Side-chain substitutions in a minibinder against sigma-70

The starting design was an 80-residue helical minibinder, modelled against RNA polymerase subunit sigma-70 from Bacteroidota.

Target sequence: MNKLTEETFKYIYNKYFDNIRRYLYYRSNDTELSTDIAQEVFIKFWKKDFKYNKKTKSLLYKIASNLFVDYIRKKKNETEYLKEIKFQFKEASLENNLEYKELKENYEKKLARLPEKQRTTFLMHRMENLKYKEIAERLKVSIKTVEKRMSMALSELKKIINYK

Starting binder sequence: SRRRRLLDRLDDIVDEIMNALGVLNPDWLDEPPATRRRRIRRTIRAARDVLDEADPDDPPIRDFARRLIRILRGALEAVQ

In silico complex, binder last:
């Protein structure tokens, strides 16, 4: 059993916490829930004494997805949350680029407006890096359904004229 | 249709920008500068290809492609 040191855990937390919180935020549109579940992801990672390797990132996302699904099953209601959302996340060195900031904000607004199933499918593909077959297995739907959800998500995101 | 294909390519470029600049994949910002520059240059080339293929009488597609190129050039200069 590979033991996780406190120093290595702090490194993993500092490196990935905002990534996991951003993923959960894009899935839920809920700031507090995203922070709470992200914290629980790292508590679980620590308690299970997982080793640090190249698969650590995908494992953290898998734990996050499982905890989020468990929460949704308990709640049974989707919260639609049209959104004025102001998380602070890691930033590229483009703080003075107004065109980038506008593009990013418009992209995030369109992502938040996606129907929940389309948004989940898109995020599993783009942020978790799951292939369509893996998404289909995770969500218990056909590959055809995953393809349709991705196509619809991309169609909504592609309204270029609305990008200033 | 040609216009629809160009719009699809611009959307792919926006997604690539969101990944390359860390919105969807923040870990990418930790990659070596040469690797990051190569991805950004490839994305610029894709956007220039759209601009070159776009109908001269289709300002929305051309203007958006130019905007993406400006963003990507800024990102390229900001690496390191």
């Amino acid at each position: 059993m590979n033991k996780l040191t406190e120093e290595t855990f702090k490194y993993i937390y500092n490196k990935y916490f905002d990534n996991i919180r951003r993923y959960l935020y894009y899935r839920s549109n809920d700031t507090e829930l995203s922070t709470d579940i992200a914290q629980e992801v790292f508590i679980k990672f620590w308690k299970k004494d997982f080793k640090y390797n190249k698969k650590t990132k995908s494992l953290l996302y898998k734990i996050a997805s499982n905890l989020f699904v468990d929460y949704i099953r308990k709640k049974k209601n989707e919260t639609e949350y049209l959104k004025e959302i102001k998380f602070q996340f890691k930033e590229a060195s483009l703080e003075n680029n107004l065109e980038y900031k506008e593009l990013k904000e418009n992209y995030e607004k369109k992502l938040a407006r996606l129907p929940e199933k389309q948004r989940t499918t898109f995020l599993m593909h783009r942020m978790e890096n799951l292939k369509y077959k893996e998404i289909a297995e995770r969500l218990k739907v056909s590959i055809k359904t995953v393809e349709k959800r991705m196509s619809m998500a991309l169609s909504e995101l592609k309204k270029i004229i609305n990008y200033k | 249709s040609r216009r629809r294909r160009l719009l699809d390519r611009l959307d792919d470029i926006v997604d690539e920008i969101m990944n390359a600049l860390g919105v969807l994949n923040p870990d990418w910002l930790d990659e070596p500068p040469a690797t990051r520059r190569r991805r950004i240059r490839r994305t610029i080339r894709a956007a220039r290809d759209v601009l070159d293929e776009a109908d001269p009488d289709d300002p929305p597609i051309r203007d958006f492609a130019r905007r993406l190129i400006r963003i990507l050039r800024g990102a390229l200069e900001a690496v390191q």

Every structure and change in binding described here was computed, and none was checked by measurement.

Binder helices 1 and 4 met around target Leu103, surrounding it with Val14, Ile17, Met18, Phe64, Leu68 and Ile71. Binder Asp15 formed a salt bridge with target Arg126, while binder Arg67 and Arg70 paired with target Glu102 and Glu99. The loop after helix 1, together with helix 2, reached a polar patch comprising target Lys15, Asn19, Arg22 and Lys57.

All substitutions were in the binder. Each mutant was made from, and compared with, the best design so far, called the reference.

1. With Arg67Trp and Ile71Asn introduced, predicted affinity fell sharply, and the starting design remained the reference. The pair removed a salt bridge to target Glu102 and put a polar amide where isoleucine had covered target Glu99, Tyr100 and Leu103. Either loss could have mattered, but the mutant could not be placed reliably, so its contacts were unknown.

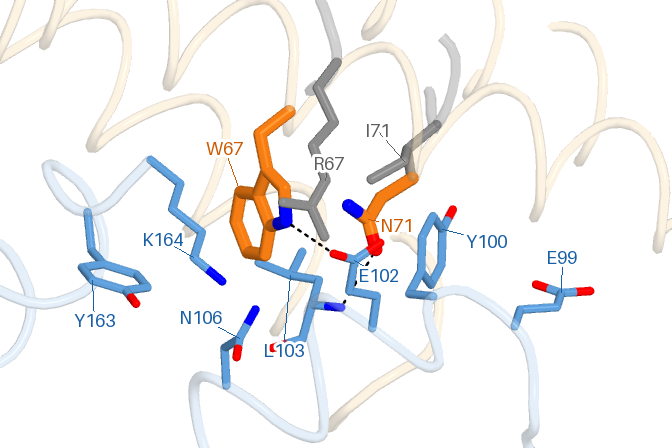
Arg67Trp and Ile71Asn near target Glu99, Tyr100, Glu102 and Leu103, with old side chains gray, new ones orange and target residues blue. Only one of the repeated predictions is pictured each time, with dashes for its possible hydrogen bonds; the discussion ignores those that don't recur across predictions.

2. The Asn25Asp and Leu68Tyr mutant was expected to bind more weakly than the reference and was dropped. In a different pose, binder residue 25 lost its hydrogen bond to target Lys57 and only grazed target Arg126. Binder residue 68 left target Leu103 for Ile161, perhaps because the larger tyrosine did not fit where leucine had.

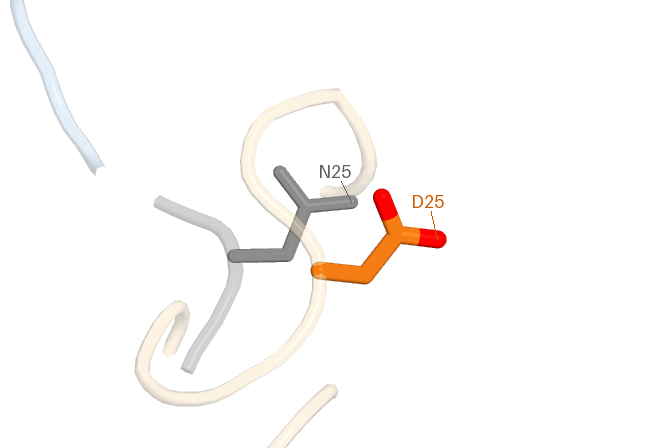
Asn25Asp, with the earlier binder overlaid on the new pose and no target residue near enough to draw.

3. Next came Phe64Tyr and Ile71Trp, and computed affinity worsened. Binder Tyr64 left target Leu103 to lie against Ile161 and Tyr163, hydrogen bonding to the Ile161 backbone. Binder Trp71 also reached target Ile161 but gave up Tyr100. The pose shifted, and binder Val23 lost its backbone hydrogen bond to target Arg22, suggesting that added bulk had unsettled the loop. Neither substitution was kept.

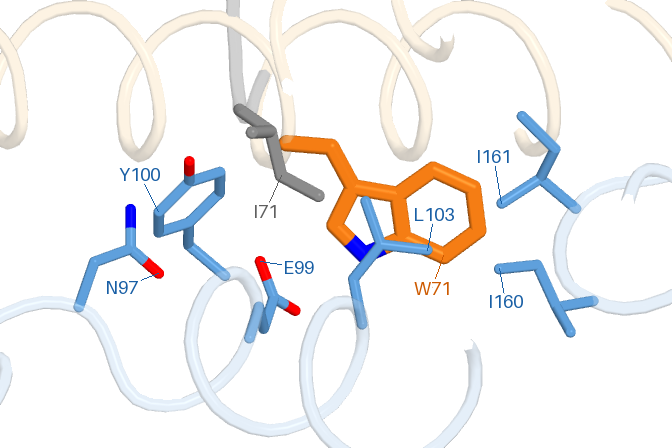
Ile71Trp among target Glu99, Tyr100, Leu103 and Ile161.

4. With Asp30Tyr and Ile71Phe in place, modelled affinity fell, and the reference stood. Binder residue 30 traded its salt bridge with target Lys15 for hydrogen bonds to target Asn19 and the Met127 backbone. Binder Phe71, like the tryptophan before it, exchanged target Tyr100 for Ile161. These new contacts belonged to a different pose and apparently did not repay what was lost.

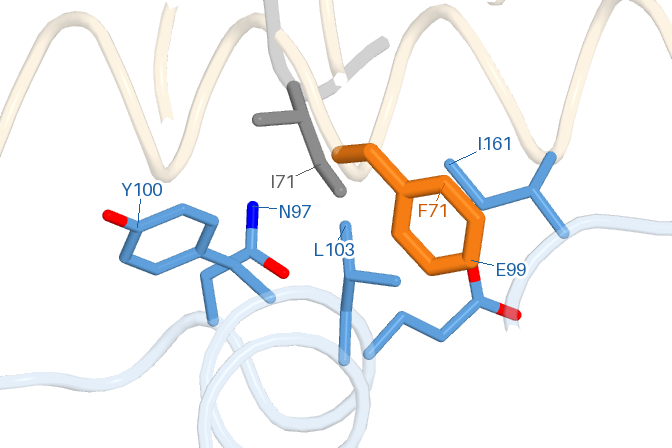
Ile71Phe beside target Glu99, Tyr100, Leu103 and Ile161.

5. The Asn25Arg and Phe64Gln mutant was predicted to bind less well and was set aside. The pose changed, leaving binder Arg25 brushing target Arg126, with no bond to target Lys57, a partner of like charge. Binder Gln64 hydrogen bonded to the backbone of target Ile161, plausibly a poor exchange for an aromatic ring against target Leu103.

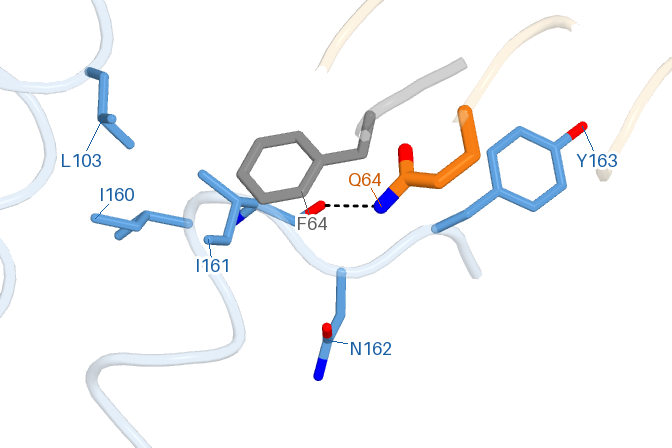
Phe64Gln near target Leu103, Ile161 and Tyr163.

6. Val14Tyr and Arg67Asn followed, and predicted affinity worsened greatly, so both were dropped. No dependable pose emerged to explain the result. Tyrosine may have been too large for the space valine occupied against target Leu103, while the short, neutral asparagine could not reproduce the salt bridge to target Glu102.

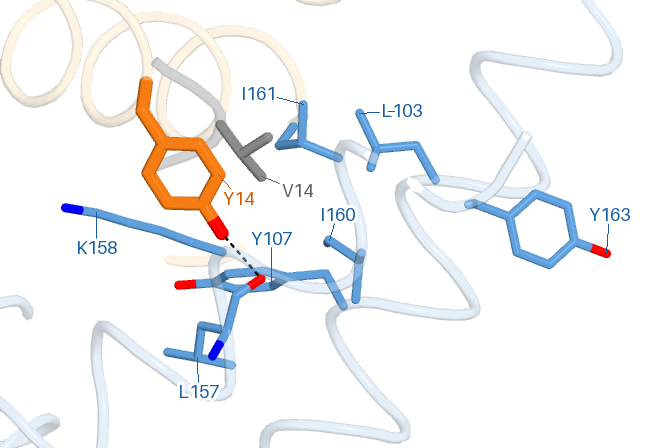
Val14Tyr amid target Leu103, Tyr107, Leu157 and Ile161.

7. With Leu10Val and Asp11Phe introduced, predicted affinity rose, and this mutant became the reference. Binder Asp11 had touched only target Lys158, whereas Phe11 lay against target Tyr107, Leu154, Leu157 and Lys158. Such a surface of ring and aliphatic carbon suits phenylalanine better than a carboxylate, which is costly to remove from water. Binder Ile17 also gained contact with target Tyr100. Binder residue 10 made no steady contact before or after, so Phe11 was the likelier contributor, though it was not tested alone.

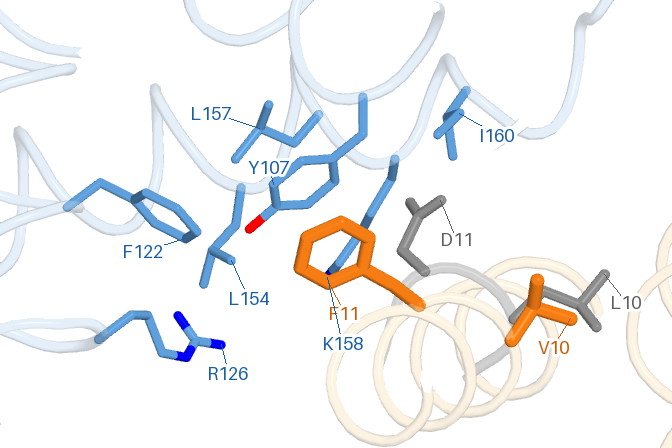
Asp11Phe and Leu10Val with target Tyr107, Leu154, Leu157 and Lys158.

8. The Met18Ser and Ile71Leu mutant was expected to bind far more weakly and was discarded. Binder Met18 had stretched across target Leu103, Lys104 and Tyr107, whereas the small serine scarcely reached the target. Binder residues 71 and 17 also lost target Leu103 as the pose shifted. Uncovering this hydrophobic centre probably outweighed a new salt bridge from binder Asp12 to target Arg126.

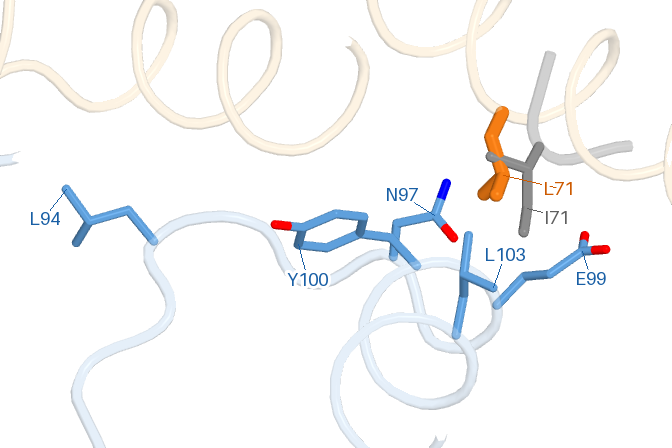
Ile71Leu near target Leu94, Glu99, Tyr100 and Leu103.

9. Asp15Leu and Leu24Ala came next, and computed affinity was roughly maintained, leaving the reference unchanged. Binder Leu15 gave up the salt bridge to target Arg126 but rested against that residue and target Tyr107. Binder Ala24 lost the leucine's contacts with target Tyr26 and Met127. New packing may have offset the losses, or the lost contacts may have contributed little.

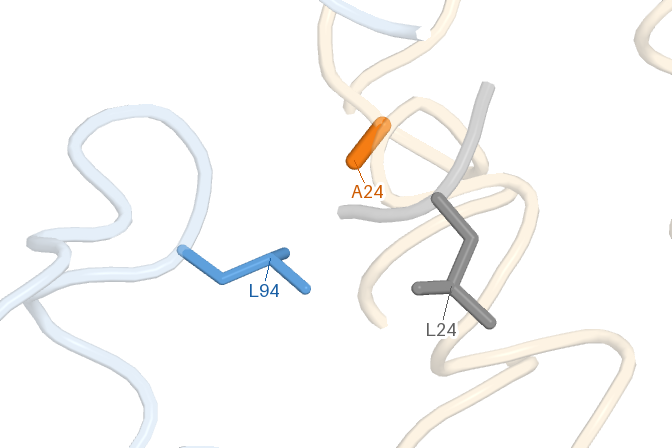
Leu24Ala and target Leu94, with the earlier binder overlaid on the new pose.

10. With Asp15Glu and Arg70His introduced, modelled affinity rose, and both entered the reference. Binder Glu15 kept the salt bridge to target Arg126 and added a hydrogen bond to target Tyr107, presumably helped by its extra methylene. Binder His70 lost the salt bridge to target Glu99 and made only glancing contact. Further hydrogen bonds joined the binder's Gly22 backbone and Asp27 to target Asn19 and Tyr16, respectively, so the gain could not be assigned to one site.

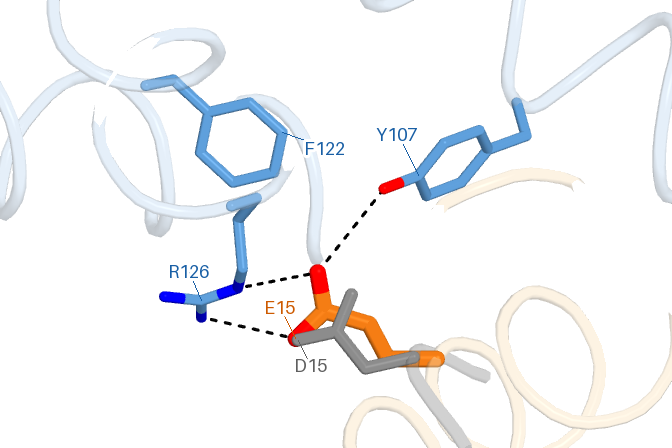
Asp15Glu beside target Tyr107, Phe122 and Arg126.

11. The Leu7Ile and Ile17Val mutant was predicted to bind about as well as the reference, which was retained. Binder Ile7 kept target Ile161 and added Lys158, while the shorter binder Val17 kept target Tyr100 and lost Leu103. Both substitutions preserved hydrophobic character, and their effects may have been small or offsetting.

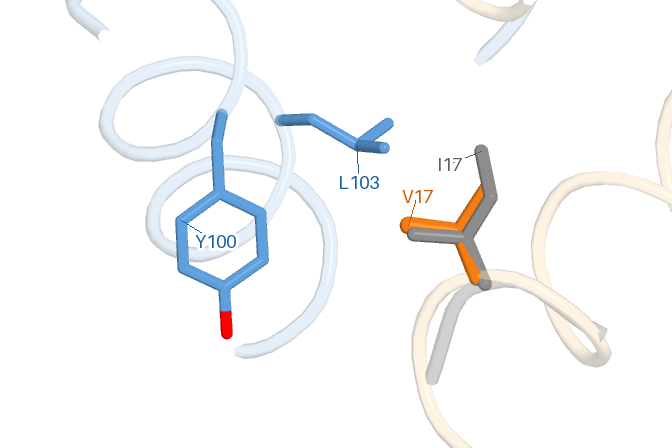
Ile17Val next to target Tyr100 and Leu103.

12. Val23Phe and Asp30Ser were tried, and computed affinity worsened, so neither was kept. Binder Val23 had packed against target Lys104, and phenylalanine extended this to target Arg22, Tyr26, Tyr107 and Glu108. Binder Ser30, however, lost the salt bridge to target Lys15. That loss, or the cost of covering charged groups with a ring, may have outweighed the broader contact.

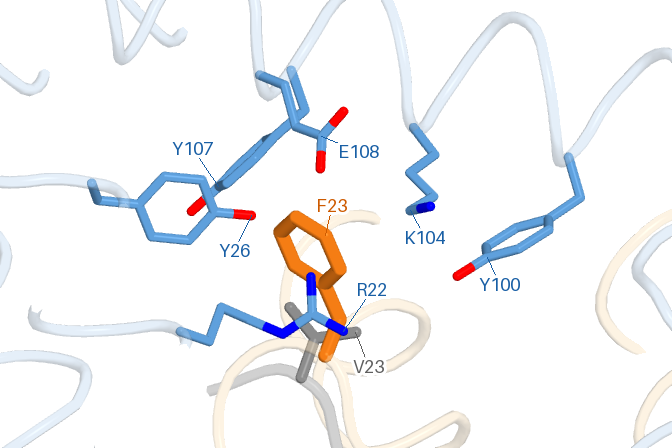
Val23Phe among target Arg22, Tyr26, Lys104, Tyr107 and Glu108.

13. With Glu15Trp and Asp30Val in place, predicted affinity fell, and the reference stood. Binder Trp15 spread over target Tyr26, Tyr107, Phe122, Leu123, Arg126 and Met127, but the salt bridges to target Arg126 and Lys15 at the substituted sites disappeared. The pose shifted, and binder Asn25 lost its hydrogen bond to target Lys57. Although other polar contacts formed, the rearranged interface seemed a poorer match.

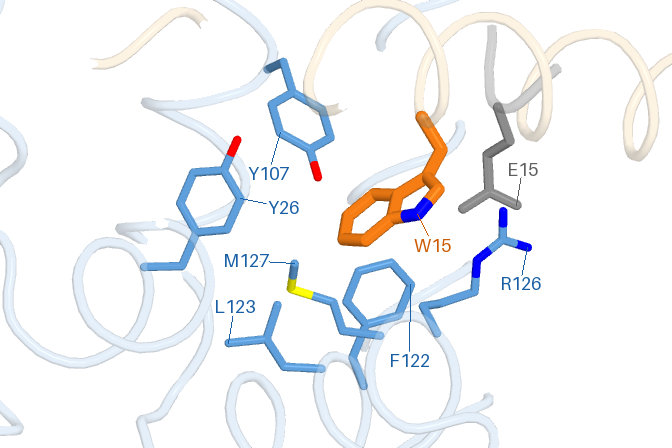
Glu15Trp amid target Tyr26, Tyr107, Phe122, Arg126 and Met127.

14. The Ile61Ala and Arg67Phe mutant was expected to bind more strongly and became the reference. Binder Arg67 had by then merely rested against target Glu99, without its original salt bridge. Phenylalanine kept that contact and reached target Leu103, plausibly extending the hydrophobic cover. Binder Pro26 and Asp27 also gained contacts around target Tyr16, Asp18 and Asn19, while a few others lapsed. Binder residue 61 had no steady target contact in either form, though an indirect effect remained possible.

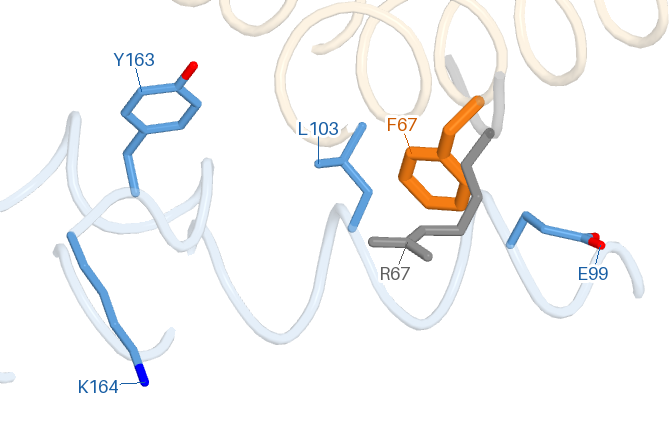
Arg67Phe near target Glu99, Leu103 and Tyr163.

15. Glu15Lys and Ala78Ser followed, and predicted affinity worsened markedly, so both were rejected. The mutant had no trustworthy pose from which to read contacts. Binder Ala78 had only skimmed target Ser93, whereas binder Glu15 had bonded to target Tyr107 and Arg126. Repulsion between the new lysine and that arginine was therefore the more plausible cause.

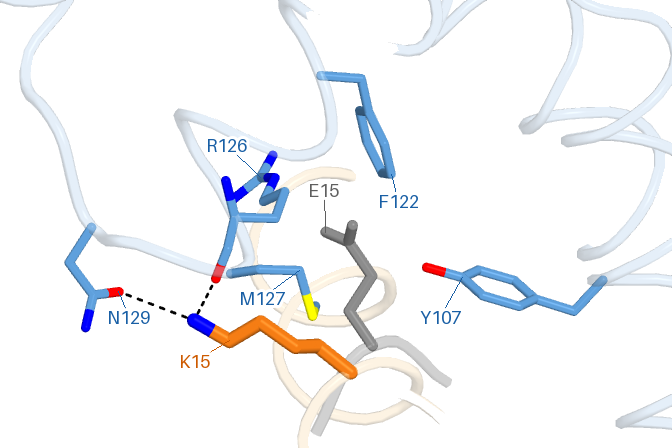
Glu15Lys beside target Tyr107, Phe122 and Arg126.

16. With Gly22Met and Ile71Val introduced, modelled affinity fell steeply, and the reference was retained. Binder Val71 no longer reached target Leu103, and binder Met22 only grazed target Asn19 and Arg22. Binder Val23 lost its hold on target Arg22 and Lys104, and binder Glu15 its hydrogen bond to target Tyr107. Glycine allows backbone angles that other residues resist, so loop strain may have compounded the lost packing.

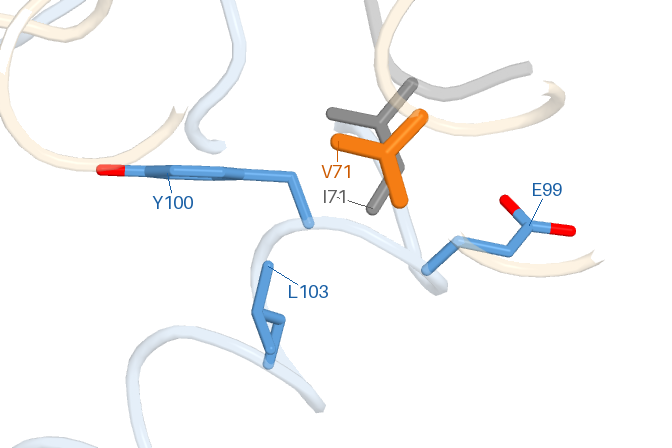
Ile71Val with target Glu99, Tyr100 and Leu103.

The best design overall was mutant 14, predicted to bind far better than the start, with a confidently modelled interface. It carried Leu10Val, Asp11Phe, Asp15Glu, Ile61Ala, Arg67Phe and Arg70His.

Final binder sequence: SRRRRLLDRVFDIVEEIMNALGVLNPDWLDEPPATRRRRIRRTIRAARDVLDEADPDDPPARDFARFLIHILRGALEAVQ

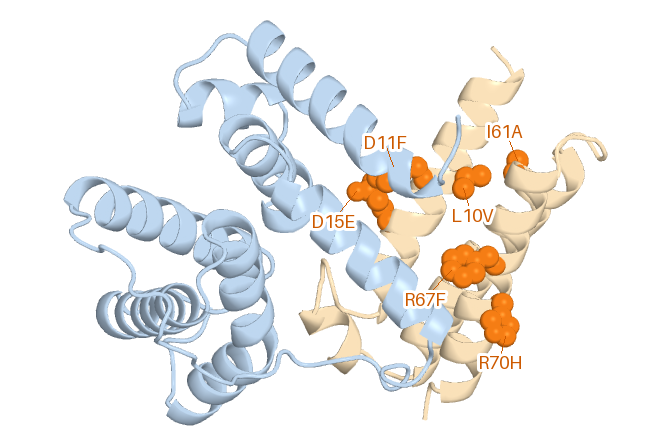
The whole final complex, with the target pale blue, the binder pale orange and side chains that differ from the start as orange spheres.

Because substitutions came in pairs, the preferences of this target at single positions remained inferences. Above all, the predictions favored hydrophobic cover around target Tyr100, Leu103 and Tyr107, supplied by binder Met18, Phe67, Leu68 and Ile71, with binder Phe11 extending it toward target Leu157. At binder position 15 they favored glutamate, which reached both target Arg126 and Tyr107, although leucine appeared tolerable. They also favored keeping binder Gly22, Phe64 and the polar Asn25 and Asp30, the last two finally pairing with target Lys57 and Lys90.

The predictions disfavored mutants with lysine or tryptophan at binder position 15, a small polar residue at 18, loss of the acid at 30, or any tested replacement of Ile71, even leucine or valine. Larger side chains were favored where they added packing within the existing pose, and disfavored where their new contacts came with a displaced binder.